# Side-chain recognition between a nanobody and a SnoaL-like protein

The target, a SnoaL-like domain-containing protein from Pseudomonadota: MTANLEALEQAYRRNGSLYARAMDANEPDLLDGVMTADAVIESPGAVMDGIAAIRACPGMLREMFQSTQHLVHNQTVEQLSDTEARGETYCTASHILPPSGEGQPYSALVWAIRYQDQLRLVDGVWKIAKRALVLDWTETRPVDFSGRQGA

The starting nanobody binder, numbered sequentially along its chain: QVQLQESGGGTVQPGGSLKLSCSAAPESFSDLLLAGWFRQAPGQEREFVAGIPIYKGTTYYADSVKGRFTISRDNAMNAVYLQMNSVKAEDTAVYYCAALGLNSFATKWEDLQYWGQGTQVTVSS

In silico complex, binder last:
Amino acid sequence: MTANLEALEQAYRRNGSLYARAMDANEPDLLDGVMTADAVIESPGAVMDGIAAIRACPGMLREMFQSTQHLVHNQTVEQLSDTEARGETYCTASHILPPSGEGQPYSALVWAIRYQDQLRLVDGVWKIAKRALVLDWTETRPVDFSGRQGA
Amino acid sequence: QVQLQESGGGTVQPGGSLKLSCSAAPESFSDLLLAGWFRQAPGQEREFVAGIPIYKGTTYYADSVKGRFTISRDNAMNAVYLQMNSVKAEDTAVYYCAALGLNSFATKWEDLQYWGQGTQVTVSS
């Protein structure tokens, strides 16, 4: 067994932050250091099987939304063996929708998420091998989107 | 729950044109993230034809229909269309409208959440 839970906790936190950055900044290359090559993400309505499918997510988010912001919150993680761990990450994912018509505001679609993760140690690096996205609730609200050009 | 309904199917001669329509109820397409058209010929797997992300409006097409078919959306009519031009015999199929709602995610067009009942398009001489 690994003797350092703090190291596992730090690796899992870094993993969460890099995943969020990959999605929000459209940097799919970051996912190679976060997810295993055979990783699976189970989400409402879709299963992304393997790193190639997962790397397509940031680009698809750019096609569906004006902007996204994944805020990574509290995590727990538990080592199960020398090479396996289990974690949970709370996340708020905000997705900006442009106005539906003239004179209408931008909207934020907000997903309250729990990621239920299985991790595997690969060449000395803890990576996510399976991520199950549990969608606890959603909300949509009008927003002033200051990230626009020319604001 | 969203109910999708296709219309506009029928018989058309090779080289002709046909316009399919898809309506959504009780919600509108402005409450959806993706819309698309699929088709299935007898004895074949259902295949992607065209797709449109509702808010960004970028259009996507299968290679077999590029330059001949156009997907579009009319917000005022709450409809998604498939304009089929220069049709060929191999375009004969049941055409399905499909969509993704706000509470689901997809990275592939095949993973859409809602599906219509289909409308028959027959290309014959």

All structures here were predicted, and every outcome rests on their computed interfaces rather than on measurement.

## L33I and P53E

The first candidate combined L33I in CDR1 with P53E in CDR2, and ranked far worse than the starting design. Binder L33 had rested against target F65, and P53 against target E63. No reliable complex emerged. A glutamate beside E63 might have been repelled, but its effect was inseparable from that of the isoleucine.

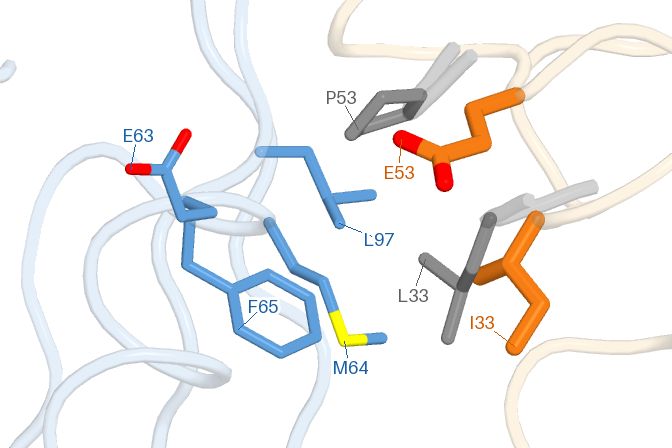
L33I and P53E near target E63, M64, F65 and L97, with old side chains gray, new ones orange and target residues blue. Only one of the repeated predictions is pictured each time, with dashes for its possible hydrogen bonds; a bond that most other predictions lack is treated as absent in the text.

## L33W and L102E

With L33W in CDR1 and L102E in CDR3, the modelled interface deteriorated. Tryptophan extended the contact with target F65 to M64, L109 and W111. Glutamate, however, surrendered both the packing of binder L102 on target L109 and its backbone hydrogen bond to W111. A carboxylate probably suited this nonpolar patch poorly.

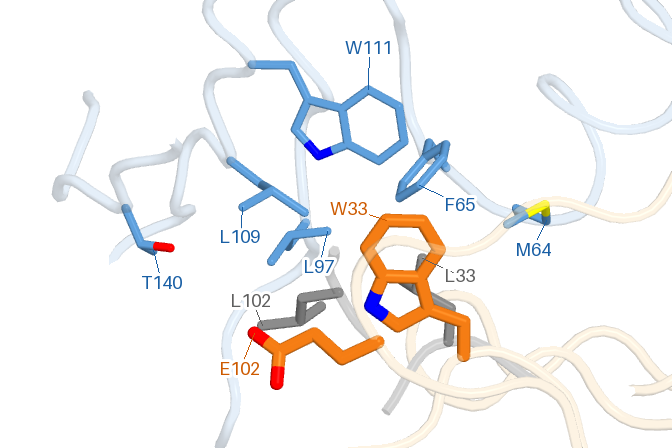
L33W and L102E near target M64, F65, L109 and W111.

## L34F and F105L

Pairing L34F in CDR1 with F105L in CDR3 was computed to be strongly unfavorable. Binder L34 had touched target M64. F105 had lain against target M48, C57, L61 and M64, with a hydrogen bond between its backbone and that of P44. Both replacements remained hydrophobic, yet the binder could not be placed with confidence, suggesting that shape also mattered.

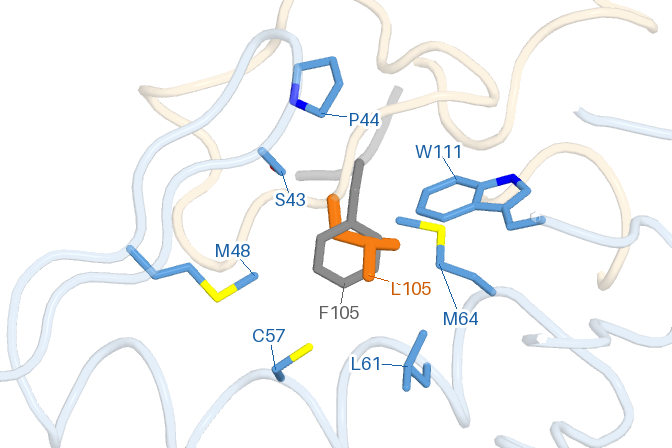
F105L near target P44, M48, C57, L61 and M64.

## L34F, K56N and F105Y

A candidate carrying L34F, K56N in CDR2 and F105Y ranked far worse than the starting design, which remained the incumbent. Binder K56 had hydrogen-bonded to the backbone of target R62 and leaned on E63. Asparagine offered less reach, while tyrosine brought a hydroxyl to a nonpolar site. Without a dependable structure, neither explanation could be separated from L34F.

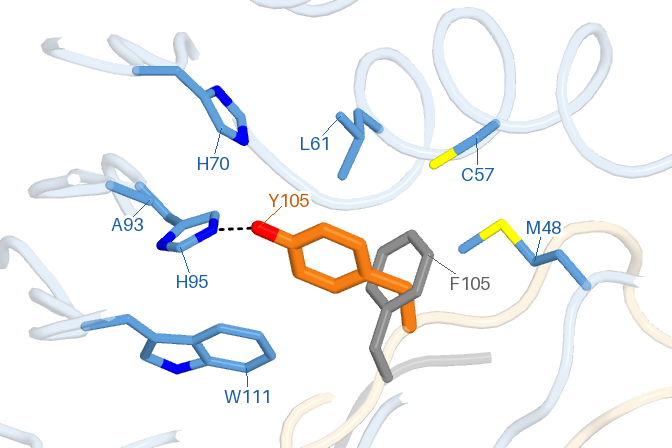
F105Y near target M48, C57, L61, H95 and W111.

## L34R, L100M and L102K

The modelled interface improved with L34R in CDR1 and L100M and L102K in CDR3, and all three were carried forward. Binder R34 kept the contact with target M64 and added M60. Binder M100 settled against M64, which leucine had only grazed, while K102 preserved the packing on target L109 and the backbone bond to W111. Arginine and lysine have long hydrocarbon stems, which plausibly allowed packing while their charges stayed solvated. Elsewhere, binder L33 and Y55 gained contacts with target L109 and S100 respectively, and S104 bonded to the P44 backbone.

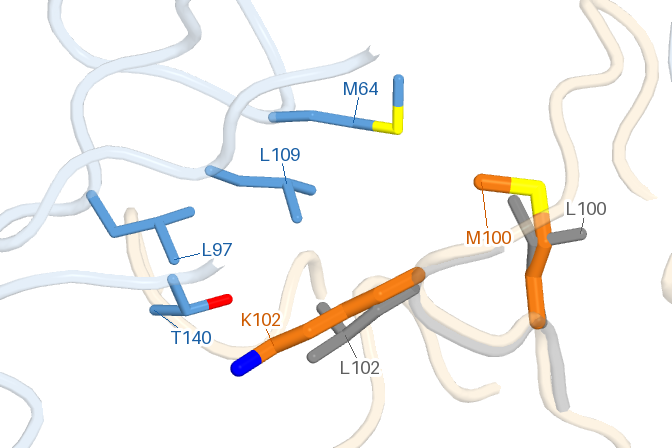
L102K and L100M near target M64, L97, L109 and T140.

## L33M and M100I

L33M in CDR1 together with M100I in CDR3 ranked far below the new incumbent. Binder L33 had covered target F65 and L109, and M100 had met target M64. No trustworthy arrangement was found. Branched isoleucine may have fitted less readily than flexible methionine, although L33M could equally have been responsible.

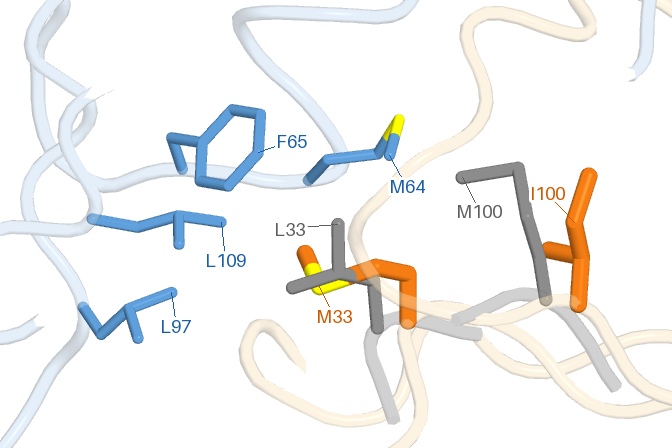
L33M and M100I near target M64, F65, L97 and L109.

## Y60F and D111T

The combination of Y60F in CDR2 and D111T in CDR3 was computed to be unfavorable. Phenylalanine lay against target E63 as tyrosine had, and binder position 111 still only brushed target G45. The backbone bond between binder F105 and target P44 disappeared, though the local contacts did not explain why.

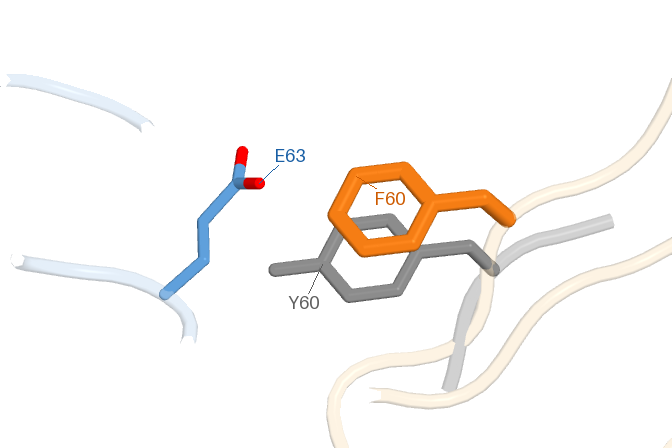
Y60F beside target E63.

## P53N and S104G

Introducing P53N in CDR2 and S104G in CDR3 gave a better-ranked candidate, which became the incumbent. Where proline had simply touched target E63, asparagine hydrogen-bonded to its backbone and packed against M64. Glycine gave up the serine's bond to target P44, and binder F105 and T107 lost contacts with target M64 and A56 respectively. The new hydrogen bond, or added loop flexibility, may have outweighed these losses.

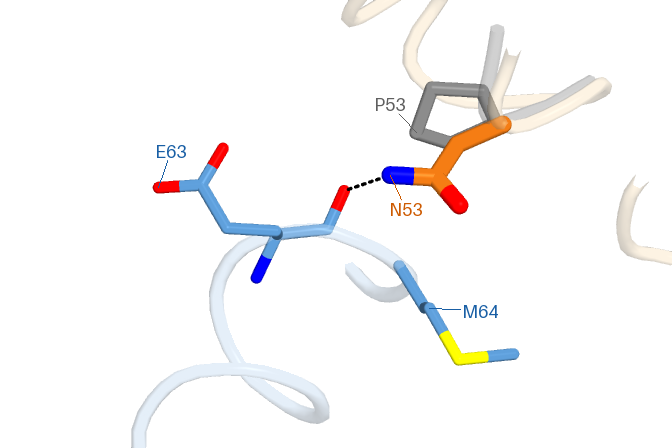
P53N beside target E63 and M64.

## R34W and K56D

R34W in CDR1 with K56D in CDR2 proved highly unfavorable in the computation. Binder R34 had packed on target M60 and M64, while K56 had bonded to the R62 backbone and stretched across E63, M64, F65 and P98. No credible complex was predicted. Removing two positive charges and adding a negative one near target E63 was a plausible cause.

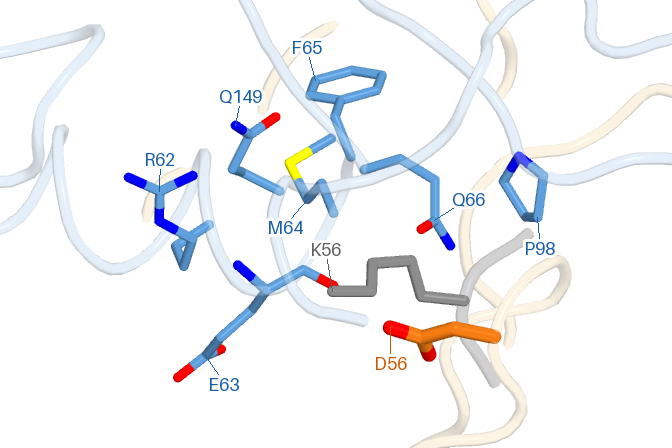
K56D near target R62, E63, M64, F65 and P98.

## G57R and Q113P

With G57R in CDR2 and Q113P in CDR3, the modelled interface improved, and both replacements were retained. Neither position made a persistent target contact before or after, so any influence was presumably indirect. Binder L33 gained target L97, framework M77 reached target S100, and N103 hydrogen-bonded to target T138. Meanwhile, binder R34 left target M60, N53 left M64, and N75 lost its bond to the S100 backbone.

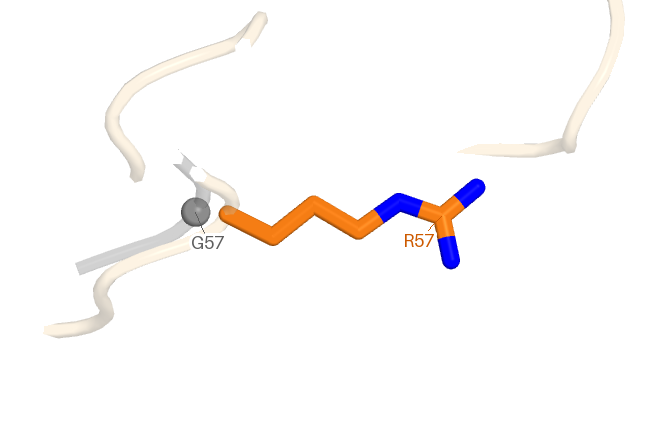
G57R, with no target residue close enough to be drawn.

## F105H and A106G

Two CDR3 replacements, F105H and A106G, made the modelled interface deteriorate sharply. In this incumbent, binder F105 nestled among target M64, F65, H95, L109 and W111. Histidine kept the backbone bond to P44 and added one to S43, but packed only against W111. Position 106 remained marginal. Polar bonding apparently could not substitute for the phenyl ring's broad nonpolar contact.

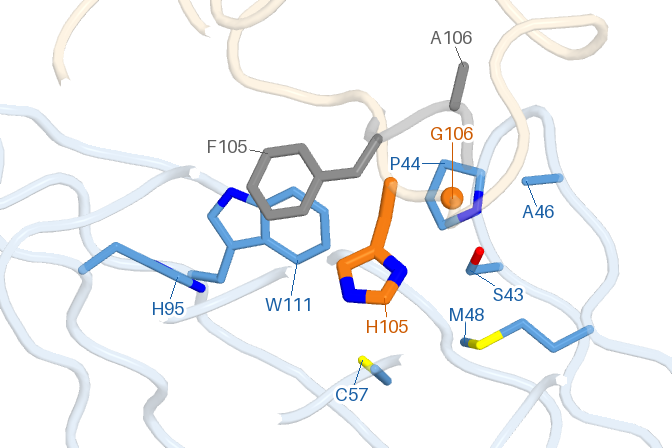
F105H and A106G near target S43, P44, A46, H95 and W111.

## K56Y and G104V

The candidate bearing K56Y in CDR2 and G104V in CDR3 ranked much worse. Tyrosine lay against target E63, F65, Q66 and P98 but lacked the lysine's bond to the R62 backbone. Valine pressed on target P44, which glycine had merely skimmed. Binder N103 lost target T138, and F105 lost H95 and L109, suggesting that the added bulk displaced CDR3.

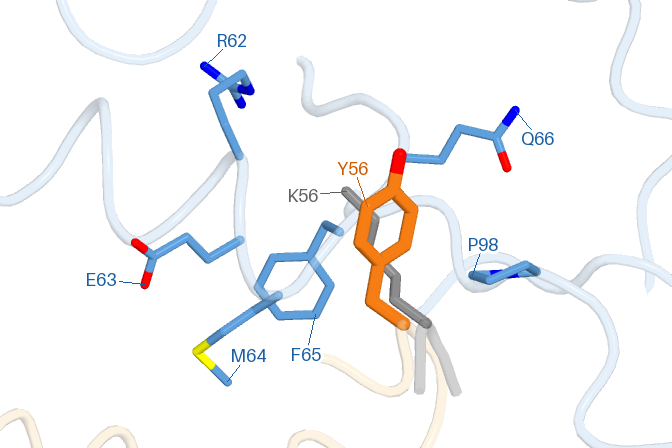
K56Y near target R62, E63, F65, Q66 and P98.

## T58V, N103F and A106R

T58V in CDR2, joined by N103F and A106R in CDR3, was computed to be very unfavorable. Valine made closer contact with target E63, and phenylalanine traded the hydrogen bond to T138 for packing on L135 and T138. Arginine, replacing a peripheral alanine, met target G45 and A46 and bonded to the P44 backbone, while binder F105 lost its own bond there. The new contacts seemingly came at the expense of the loop's anchoring.

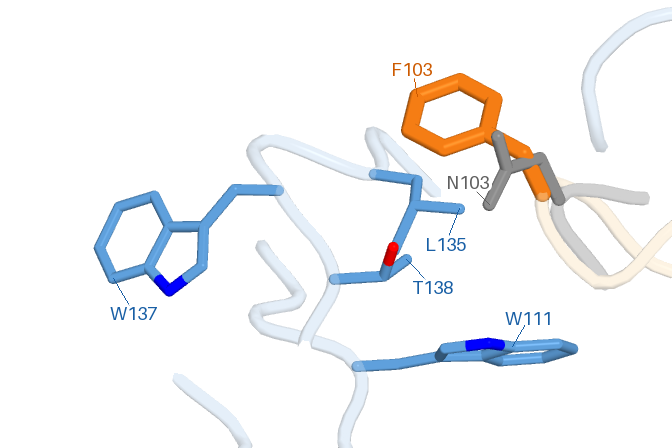
N103F near target W111, L135, W137 and T138.

## Y55V and N103I

The modelled interface deteriorated greatly with Y55V in CDR2 and N103I in CDR3. Tyrosine had spanned target L97, P98 and S100, whereas the smaller valine reached only P98. Isoleucine packed on target P44 and L135 but could not replace the hydrogen bond to T138. Binder F105 again lost its P44 bond, hinting that a hydrophobic residue at 103 shifted the loop.

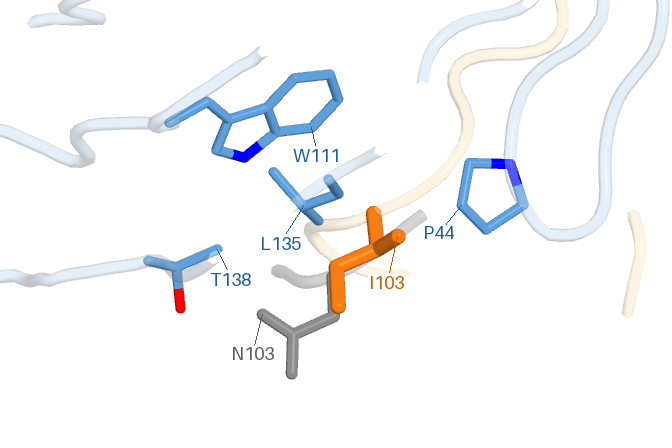
N103I near target P44, W111, L135 and T138.

## Y60R and K102S

Y60R in CDR2 plus K102S in CDR3 ranked worse than the incumbent. Arginine converted the tyrosine's hydrogen bond with target E63 into a salt bridge, and serine preserved both the L109 contact and the backbone bond to W111. Other contacts were gained, so the interactions offered no clear explanation.

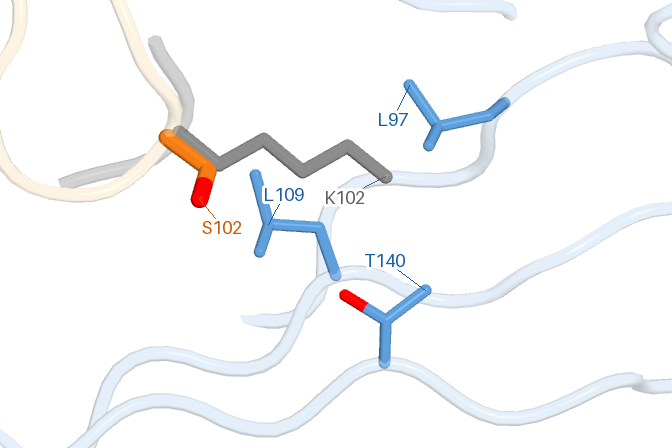
K102S near target L97, L109 and T140.

## L33Y and F105D

L33Y in CDR1 combined with F105D in CDR3 ranked far worse. Binder L33 had rested on target M64, F65 and L97, adjoining the surface occupied by F105. The prediction gave no convincing placement. Burying a charged aspartate in the phenyl ring's site was probably costly, although the tyrosine may have contributed.

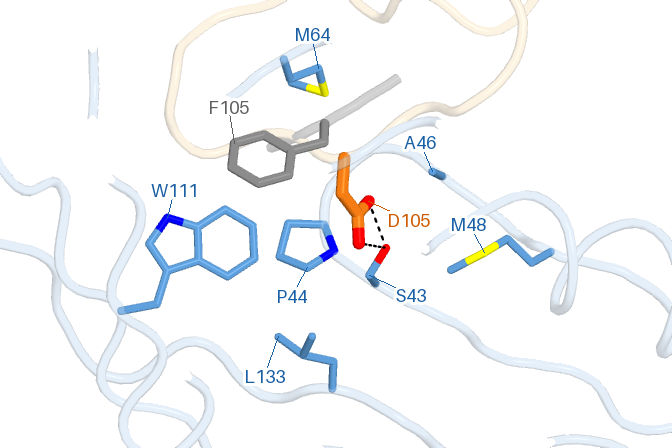
F105D near target P44, M48, M64 and W111.

## What the predictions favor

The best design carried L34R, P53N, G57R, L100M, L102K, S104G and Q113P. It ranked far better than the start, with a confidently predicted interface.

Its sequence: QVQLQESGGGTVQPGGSLKLSCSAAPESFSDLLRAGWFRQAPGQEREFVAGINIYKRTTYYADSVKGRFTISRDNAMNAVYLQMNSVKAEDTAVYYCAAMGKNGFATKWEDLPYWGQGTQVTVSS

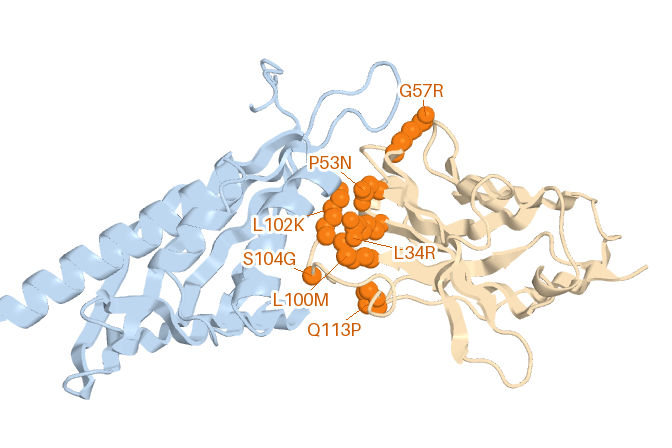
The final complex, with the target pale blue, the binder pale orange and side chains differing from the start as orange spheres.

Because replacements always came in groups, preferences at single positions remain inferences. The predictions favor nonpolar coverage of target M64, F65, L97, L109 and W111, supplied by binder L33, M100, F105 and the stem of K102. Alongside these, binder Y55 covered target L97, P98 and S100, and T107 met A46, M48 and M60.

Around target R62 and E63, the models favor positive charges and hydrogen-bond donors: binder R34, which ultimately formed a salt bridge with E63, together with N53, K56 and Y60. CDR3 appeared best served by a small residue at 104, an asparagine at 103 bonding to target T138, and backbone bonds from 102 and 105 to target W111 and P44.

The computed results argue against acidic residues at binder positions 53, 56, 102 and 105, aromatic rings at 34, and hydrophobic bulk at 103 or 104. Every candidate that replaced L33, K56 or F105 ranked worse, even when it added contacts.